Client: A phenylalanine stands out at this site, with aromatic side chains from the nanobody's CDR1 and CDR3 meeting against it. It belongs to the target, a 2'-5' RNA ligase family protein from Candidatus Saccharibacteria.

The target: MNQYKCILNKERIDYEDTDLVQTFTQKYTIVQFFDDIYEDYEYSSDSWPLHSTIVDTFAITWSVDEMVNQLEEVLKDHAIAKSEAGDDRLFGENRQIRVVLLNRSSSLIKLHQDILIVLEKGGLKLNDPQFARDGFLPHATVQRHARLNKGDKVQFTALSIVDMFPNKDPCKRRVLKTITIGG

The starting nanobody: QLQLQESGPGLVKPSETLSLTCTVSGGSVLGFDHVSSWIRQPPGKGLEWIGHIYYNRSTNYNPSLENRVTISVDTSKNQFSLKLSSVTAADTAVYYCARRFGFSEFDGLFAYRGQGTLVTVSS

Structure prediction before any mutation:
Amino acid sequence: MNQYKCILNKERIDYEDTDLVQTFTQKYTIVQFFDDIYEDYEYSSDSWPLHSTIVDTFAITWSVDEMVNQLEEVLKDHAIAKSEAGDDRLFGENRQIRVVLLNRSSSLIKLHQDILIVLEKGGLKLNDPQFARDGFLPHATVQRHARLNKGDKVQFTALSIVDMFPNKDPCKRRVLKTITIGG
Amino acid sequence: QLQLQESGPGLVKPSETLSLTCTVSGGSVLGFDHVSSWIRQPPGKGLEWIGHIYYNRSTNYNPSLENRVTISVDTSKNQFSLKLSSVTAADTAVYYCARRFGFSEFDGLFAYRGQGTLVTVSS
């Protein structure tokens, strides 16, 4: 189960569109990519490069430039995070999505928490706060072209800010900026 | 295939409690990777998020409503429910139950909504 089409004209609910219109004009996520990725790379929402999310979907009051500046200030002196790929788990209504869980190492938890502290200064609103802090469940979804395997060493060395709604298109994703963690 | 169906009274008196149930078919009402939600649309206005409930039964509510709203789940009936207390005419709306996956990599790919049920608050 490795393919999902963007479903603009099916039973997609209006509240995602309303959410974008009522509260914020843009949404973001912050991830570590494990594929070679460049800034301004644009891809389909159903064809992510191999990655692991450090901050799930969020809106923020800061401009992109201010968010980048604030994150750069914290990350330039931050230690990289190290983890390890663990067991597979099945996600989705019919258990159709395979992910590889990552260990919740102390360095990964600290990176996640320190980023959230910074973003909160900018008016952070998490789409799903249950998956932050104590509920942070780091993982890497298995992709058609690549996967992590149990026992693989995983490093968070560069974090990418992804626009989840580029040009108001919910079926597209765009890499806005990648920030190297200075360890 | 997943389907959601709202049920409950269409008419509620002011100061009483609005109570709606969403029956889920073609999938489980609880799963760690998805979120079951209530939203509403007052006449002539946009959609307003009411709240949602997670796998561990913790809830998150719209701050403007949080002192009047309770969302709960009954796994034996595969249902989740909305109670909104002390209603006024301002609570007249079409109410929808809704469901989506959590996690950013699935954002925008799967989202489900019932057909909606009109609830009128009137004497």

Consultant: That is target Phe91, numbering sequentially along each chain rather than by an antibody scheme. Every structure and effect here is computed, with nothing measured in a lab.

Client: What happens with F101E and G102L?

Consultant: Binder Phe101 rests on target Gly92 and Ile97, while Gly102 grazes target Asp128 and Phe131. The pair is predicted to weaken binding. No reliable pose emerges, but a charge beside isoleucine or added bulk in the loop could be responsible.

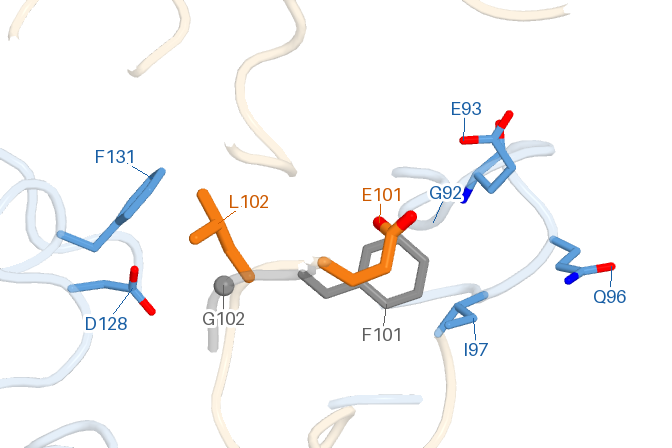
F101E and G102L near target Gly92, Ile97 and Phe131, with old side chains gray, new ones orange and target residues blue. These views use one predicted model apiece and draw its polar contacts as dashes; the discussion ignores those that don't recur across predictions.

Client: And H34Q with F103G?

Consultant: Binder His34 hydrogen-bonds to target Glu93, and Phe103 nestles among target Phe91, Phe131 and His139. This is a predicted loss, with the placement uncertain. Emptying that aromatic cluster is a plausible cause.

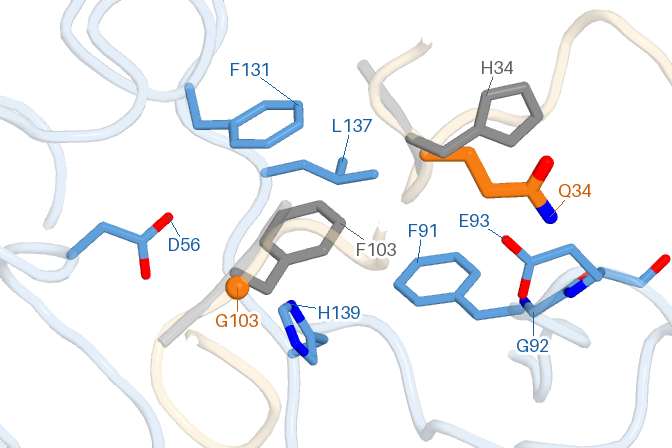
F103G and H34Q near target Phe91, Glu93, Phe131 and His139.

Client: Round three pairs Y54F with Y112N.

Consultant: Binder Tyr54 lies against target Gln130; binder Tyr112 has no steady partner. Predicted binding weakens. Without a dependable structure, the missing hydroxyl and the missing ring both remain suspects.

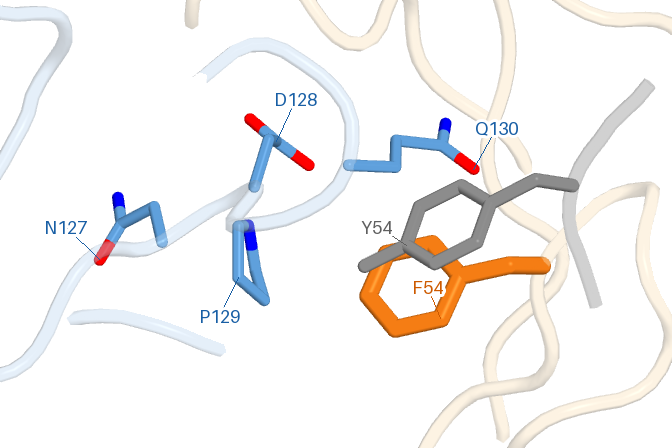
Y54F near target Asp128 and Gln130.

Client: What about R99F and F101N?

Consultant: Binder Arg99 forms a salt bridge with target Glu93, and Phe101 covers target Gly92 and Ile97. A loss is predicted. The new contacts are unresolved, though giving up either charge pairing or nonpolar packing could be costly.

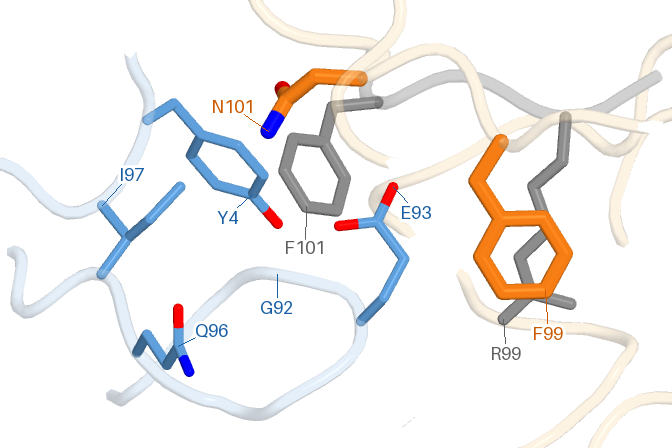
F101N and R99F near target Gly92, Glu93 and Ile97.

Client: Y54N with F106M?

Consultant: The binder's old rings touch target Gln130 and Ile97, respectively. Replacing them is predicted to weaken binding. No clear pose results; perhaps neither replacement supplies the same broad, flat surface.

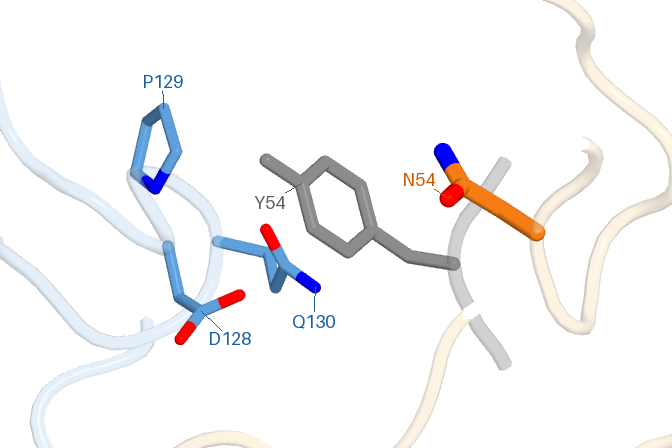
Y54N near target Asp128, Pro129 and Gln130.

Client: How do N60D and F106Y fare?

Consultant: Binder Asn60 makes no lasting contact, while Phe106 leans on target Ile97. They give a predicted loss. The geometry is uncertain, so I can only suggest that the added charge or hydroxyl fits poorly.

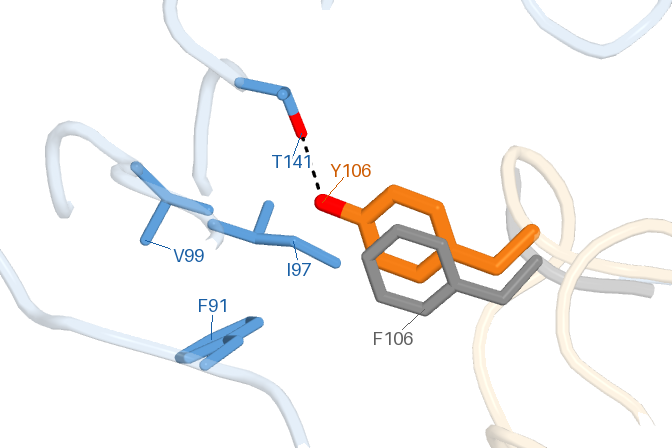
F106Y near target Phe91, Ile97 and Thr141.

Client: Round seven brings S104W and F110L.

Consultant: Binder Ser104 hydrogen-bonds to target Thr29, Thr53 and Asp56, and Phe110 meets target Tyr4. Binding is predicted to weaken, with no settled pose. Tryptophan may be too large for the serine's polar niche, though its effect is not isolated.

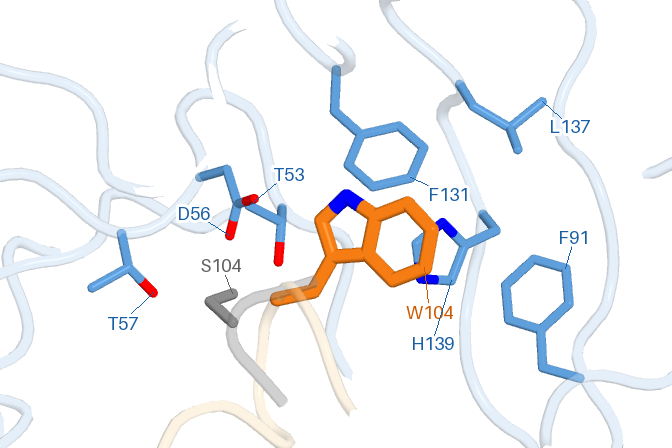
S104W near target Thr53, Asp56 and Thr57.

Client: And F103P with L109D?

Consultant: Binder Phe103 occupies the target's aromatic cluster, while Leu109 skims target residues including Tyr4 and Asp46. The result is a predicted loss, without trustworthy contacts. Proline might distort the loop, or aspartate might repel target Asp46.

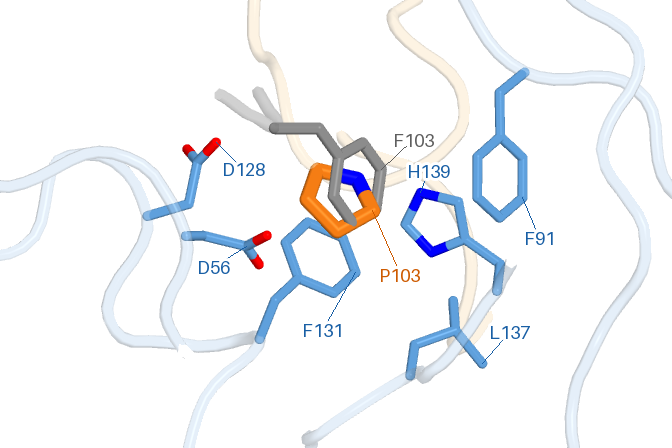
F103P near target Phe91, Phe131 and His139.

Client: What of N60D with A111D?

Consultant: Binder Asn60 lacks a steady partner, and Ala111 brushes target Ile7, Arg12 and Glu16. These changes are predicted to weaken binding, so the start remains the running best. No firm pose emerges, and such sparse contacts don't explain the result.

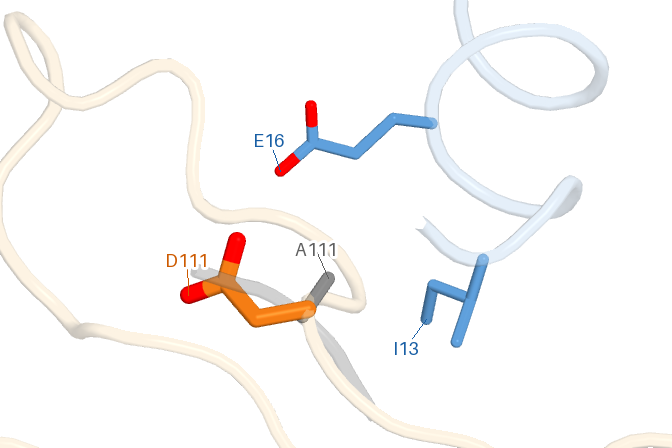
A111D laid onto the earlier design's pose, near target Ile13 and Glu16.

Client: Round ten combines H34Q and N56T.

Consultant: Binder His34 has its hydrogen bond to target Glu93; binder Asn56 has no stable contact. This is a predicted gain, and both changes enter the running best. Gln34 still rests on target Glu93, and Thr56 hydrogen-bonds to target Gln130. Binder Tyr54 adds a hydrogen bond to target Asp128 and packing on target Phe131, while binder Arg100 loses its bond to target Asn127's backbone. Better seating of CDR2 may explain it, but neither change earns sole credit.

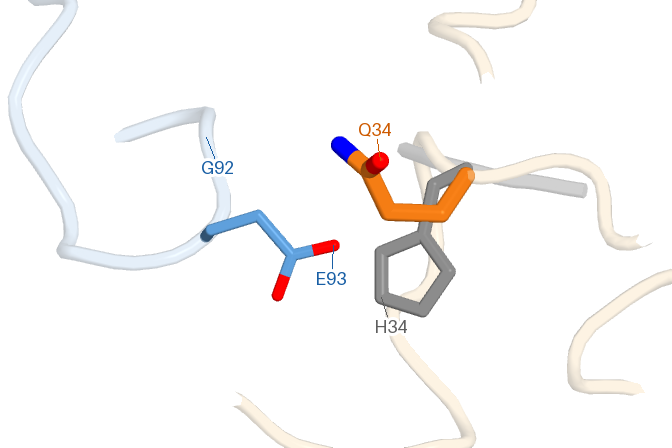
H34Q near target Gly92 and Glu93.

Client: From there, F110G and A111S?

Consultant: Binder Phe110 now only grazes target Lys5, Asn9, Gln96 and Ile97, and Ala111 brushes target Asn9. Predicted binding is essentially unchanged, so neither is kept. Ser111 meets target Leu8, while binder Asp107 trades its backbone bond to target Arg173 for contact with target Asn9. The ring at 110 seems dispensable.

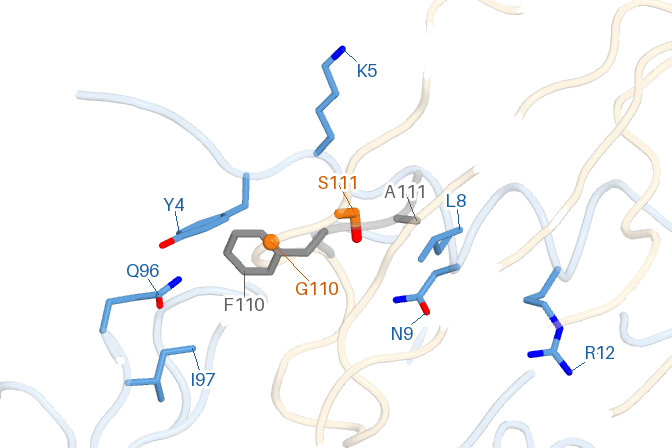
A111S and F110G near target Lys5, Leu8, Asn9 and Ile97.

Client: How about Y54S and F103L?

Consultant: Binder Tyr54 engages target Asp128, Gln130 and Phe131, and Phe103 sits against target Phe91, Phe131 and His139. The predicted loss is large, and no convincing pose remains. Removing both rings probably strips packing from around target Phe131.

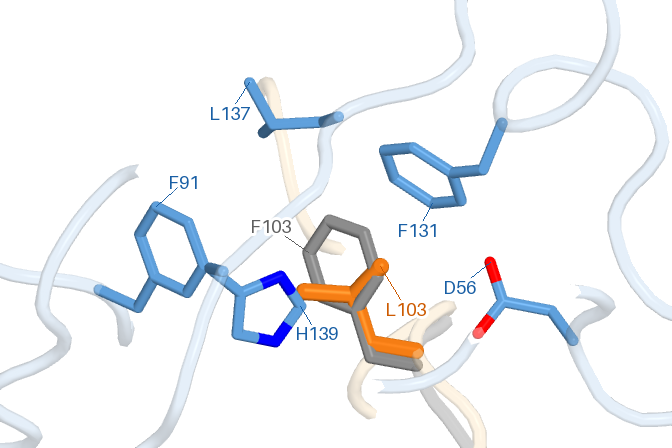
F103L near target Phe91, Phe131 and His139.

Client: G102L with G108K?

Consultant: Binder Gly102 lightly touches target Asp56, Asp128 and Phe131, as Gly108 does target Asn9. Binding is predicted to weaken sharply. The arrangement is unresolved, but CDR3 may need glycine's small size or backbone freedom at one or both positions.

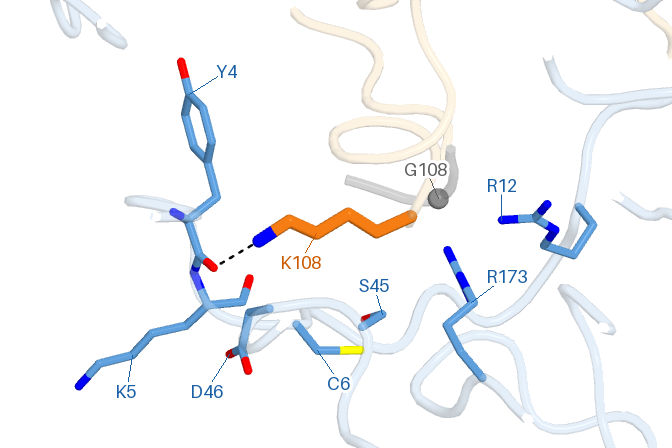
G108K near target Lys5, Asp46 and Arg173.

Client: Round fourteen has F32G and F106E.

Consultant: Binder Phe32 lies across target Arg89, Phe91 and Leu137, and Phe106 contacts target Ile97. A large predicted loss follows, with no credible placement. Lost hydrophobic cover, or a charge against nonpolar surface, could account for it.

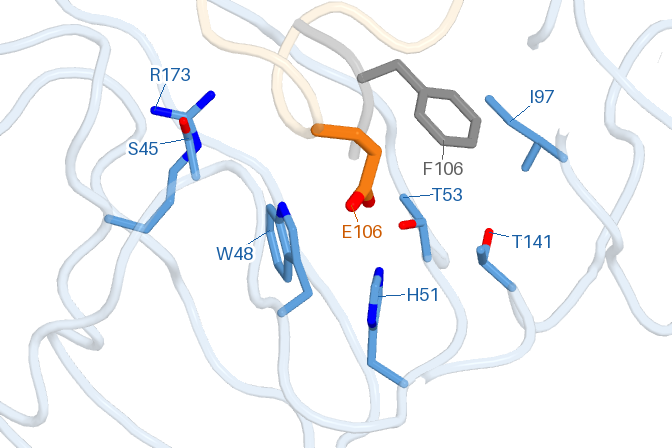
F106E laid onto the earlier design's pose, near target Trp48, Ile97 and Thr141.

Client: And T56N with F110G?

Consultant: Binder Thr56 hydrogen-bonds to target Gln130, while binder Phe110 makes only glancing contacts. The pair is predicted to strengthen binding greatly and becomes the running best. Asn56 keeps that bond, Gly110 has no steady contact, and the pose shifts. Binder Ser104 settles against target Thr29 and binder Asp107 against target Met164, as binder Leu47 leaves target Tyr15. Removing the ring may let CDR3 reseat, but F110G was neutral alongside A111S with Thr56 present, so context seems to matter.

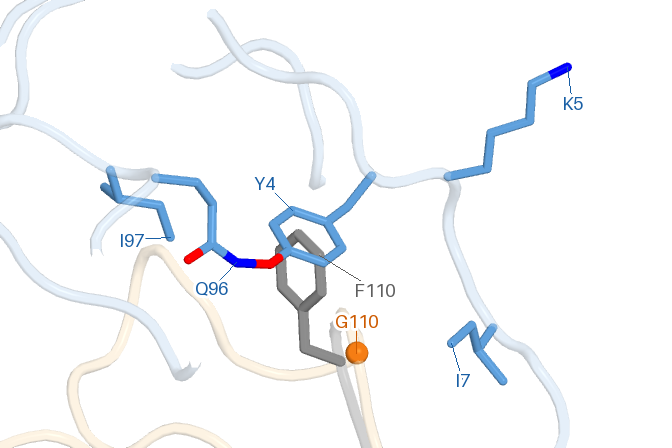
F110G near target Tyr4, Lys5, Gln96 and Ile97.

Client: What do F103Y and G108Q do?

Consultant: Binder Phe103 sits in the aromatic cluster, and Gly108 skims target Lys5 and Cys6. The prediction is a loss, so neither is kept. Tyr103 retains the same partners and Gln108 reaches target Asp46, but the pose moves. Despite new contacts, including a salt bridge from binder Asp107 to target Arg173, binder Phe32 loses target Leu137 and binder Ser104 exchanges target Thr29 for Thr57. Extra bulk at either position may displace the loop.

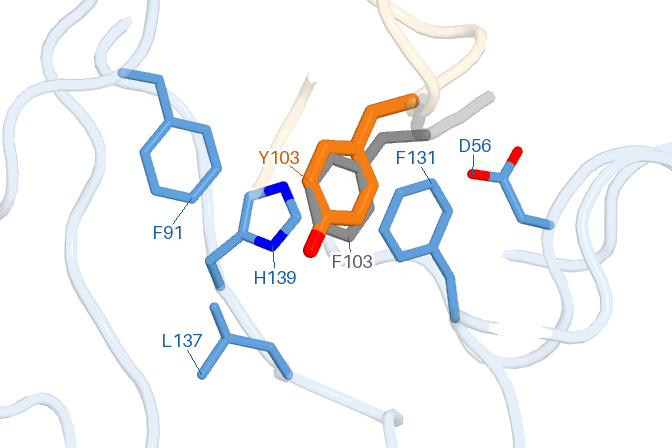
F103Y near target Phe91, Phe131, Leu137 and His139.

Client: Which design ranks highest overall?

Consultant: The one from round fifteen, which differs from the start by H34Q and F110G, with binder Asn56 restored. It is predicted to bind far more strongly than the start, and its modelled interface is moderately confident.

Its sequence: QLQLQESGPGLVKPSETLSLTCTVSGGSVLGFDQVSSWIRQPPGKGLEWIGHIYYNRSTNYNPSLENRVTISVDTSKNQFSLKLSSVTAADTAVYYCARRFGFSEFDGLGAYRGQGTLVTVSS

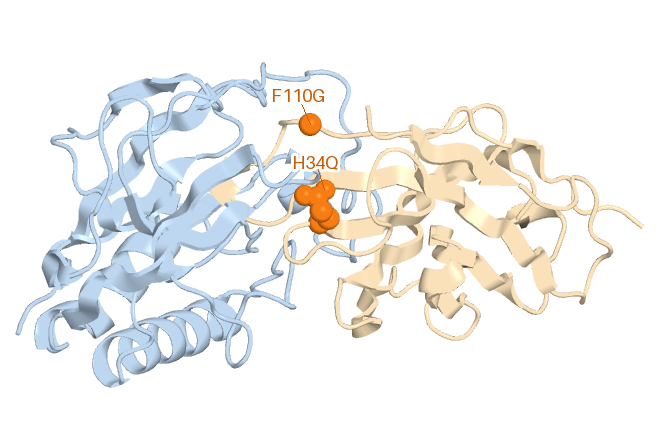
The final complex, target pale blue and binder pale orange, with H34Q and F110G as orange spheres.

Client: So what does this target want from a binder?

Consultant: The predictions favor binder phenylalanines at 32, 101, 103 and 106, covering the surface around target Phe91, Ile97 and Phe131, plus tyrosine at 54 to reach target Asp128. Polar anchors surround them: small Ser104 bonds to target Thr29 and Thr53, and Asn56 to target Gln130. Binder Arg100 pairs with target Asp128, and binder Glu105 with target His139 and Thr141, although neither is varied here.

They also favor binder Gln34 together with Gly110, and keeping glycines at 102 and 108. Because the changes come in pairs, individual preferences are inferences. With that caution, the predictions argue against shrinking or charging the central aromatics, adding hydroxyls at 103 or 106, adding acids at 60, 109 or 111, and crowding 102, 104 or 108.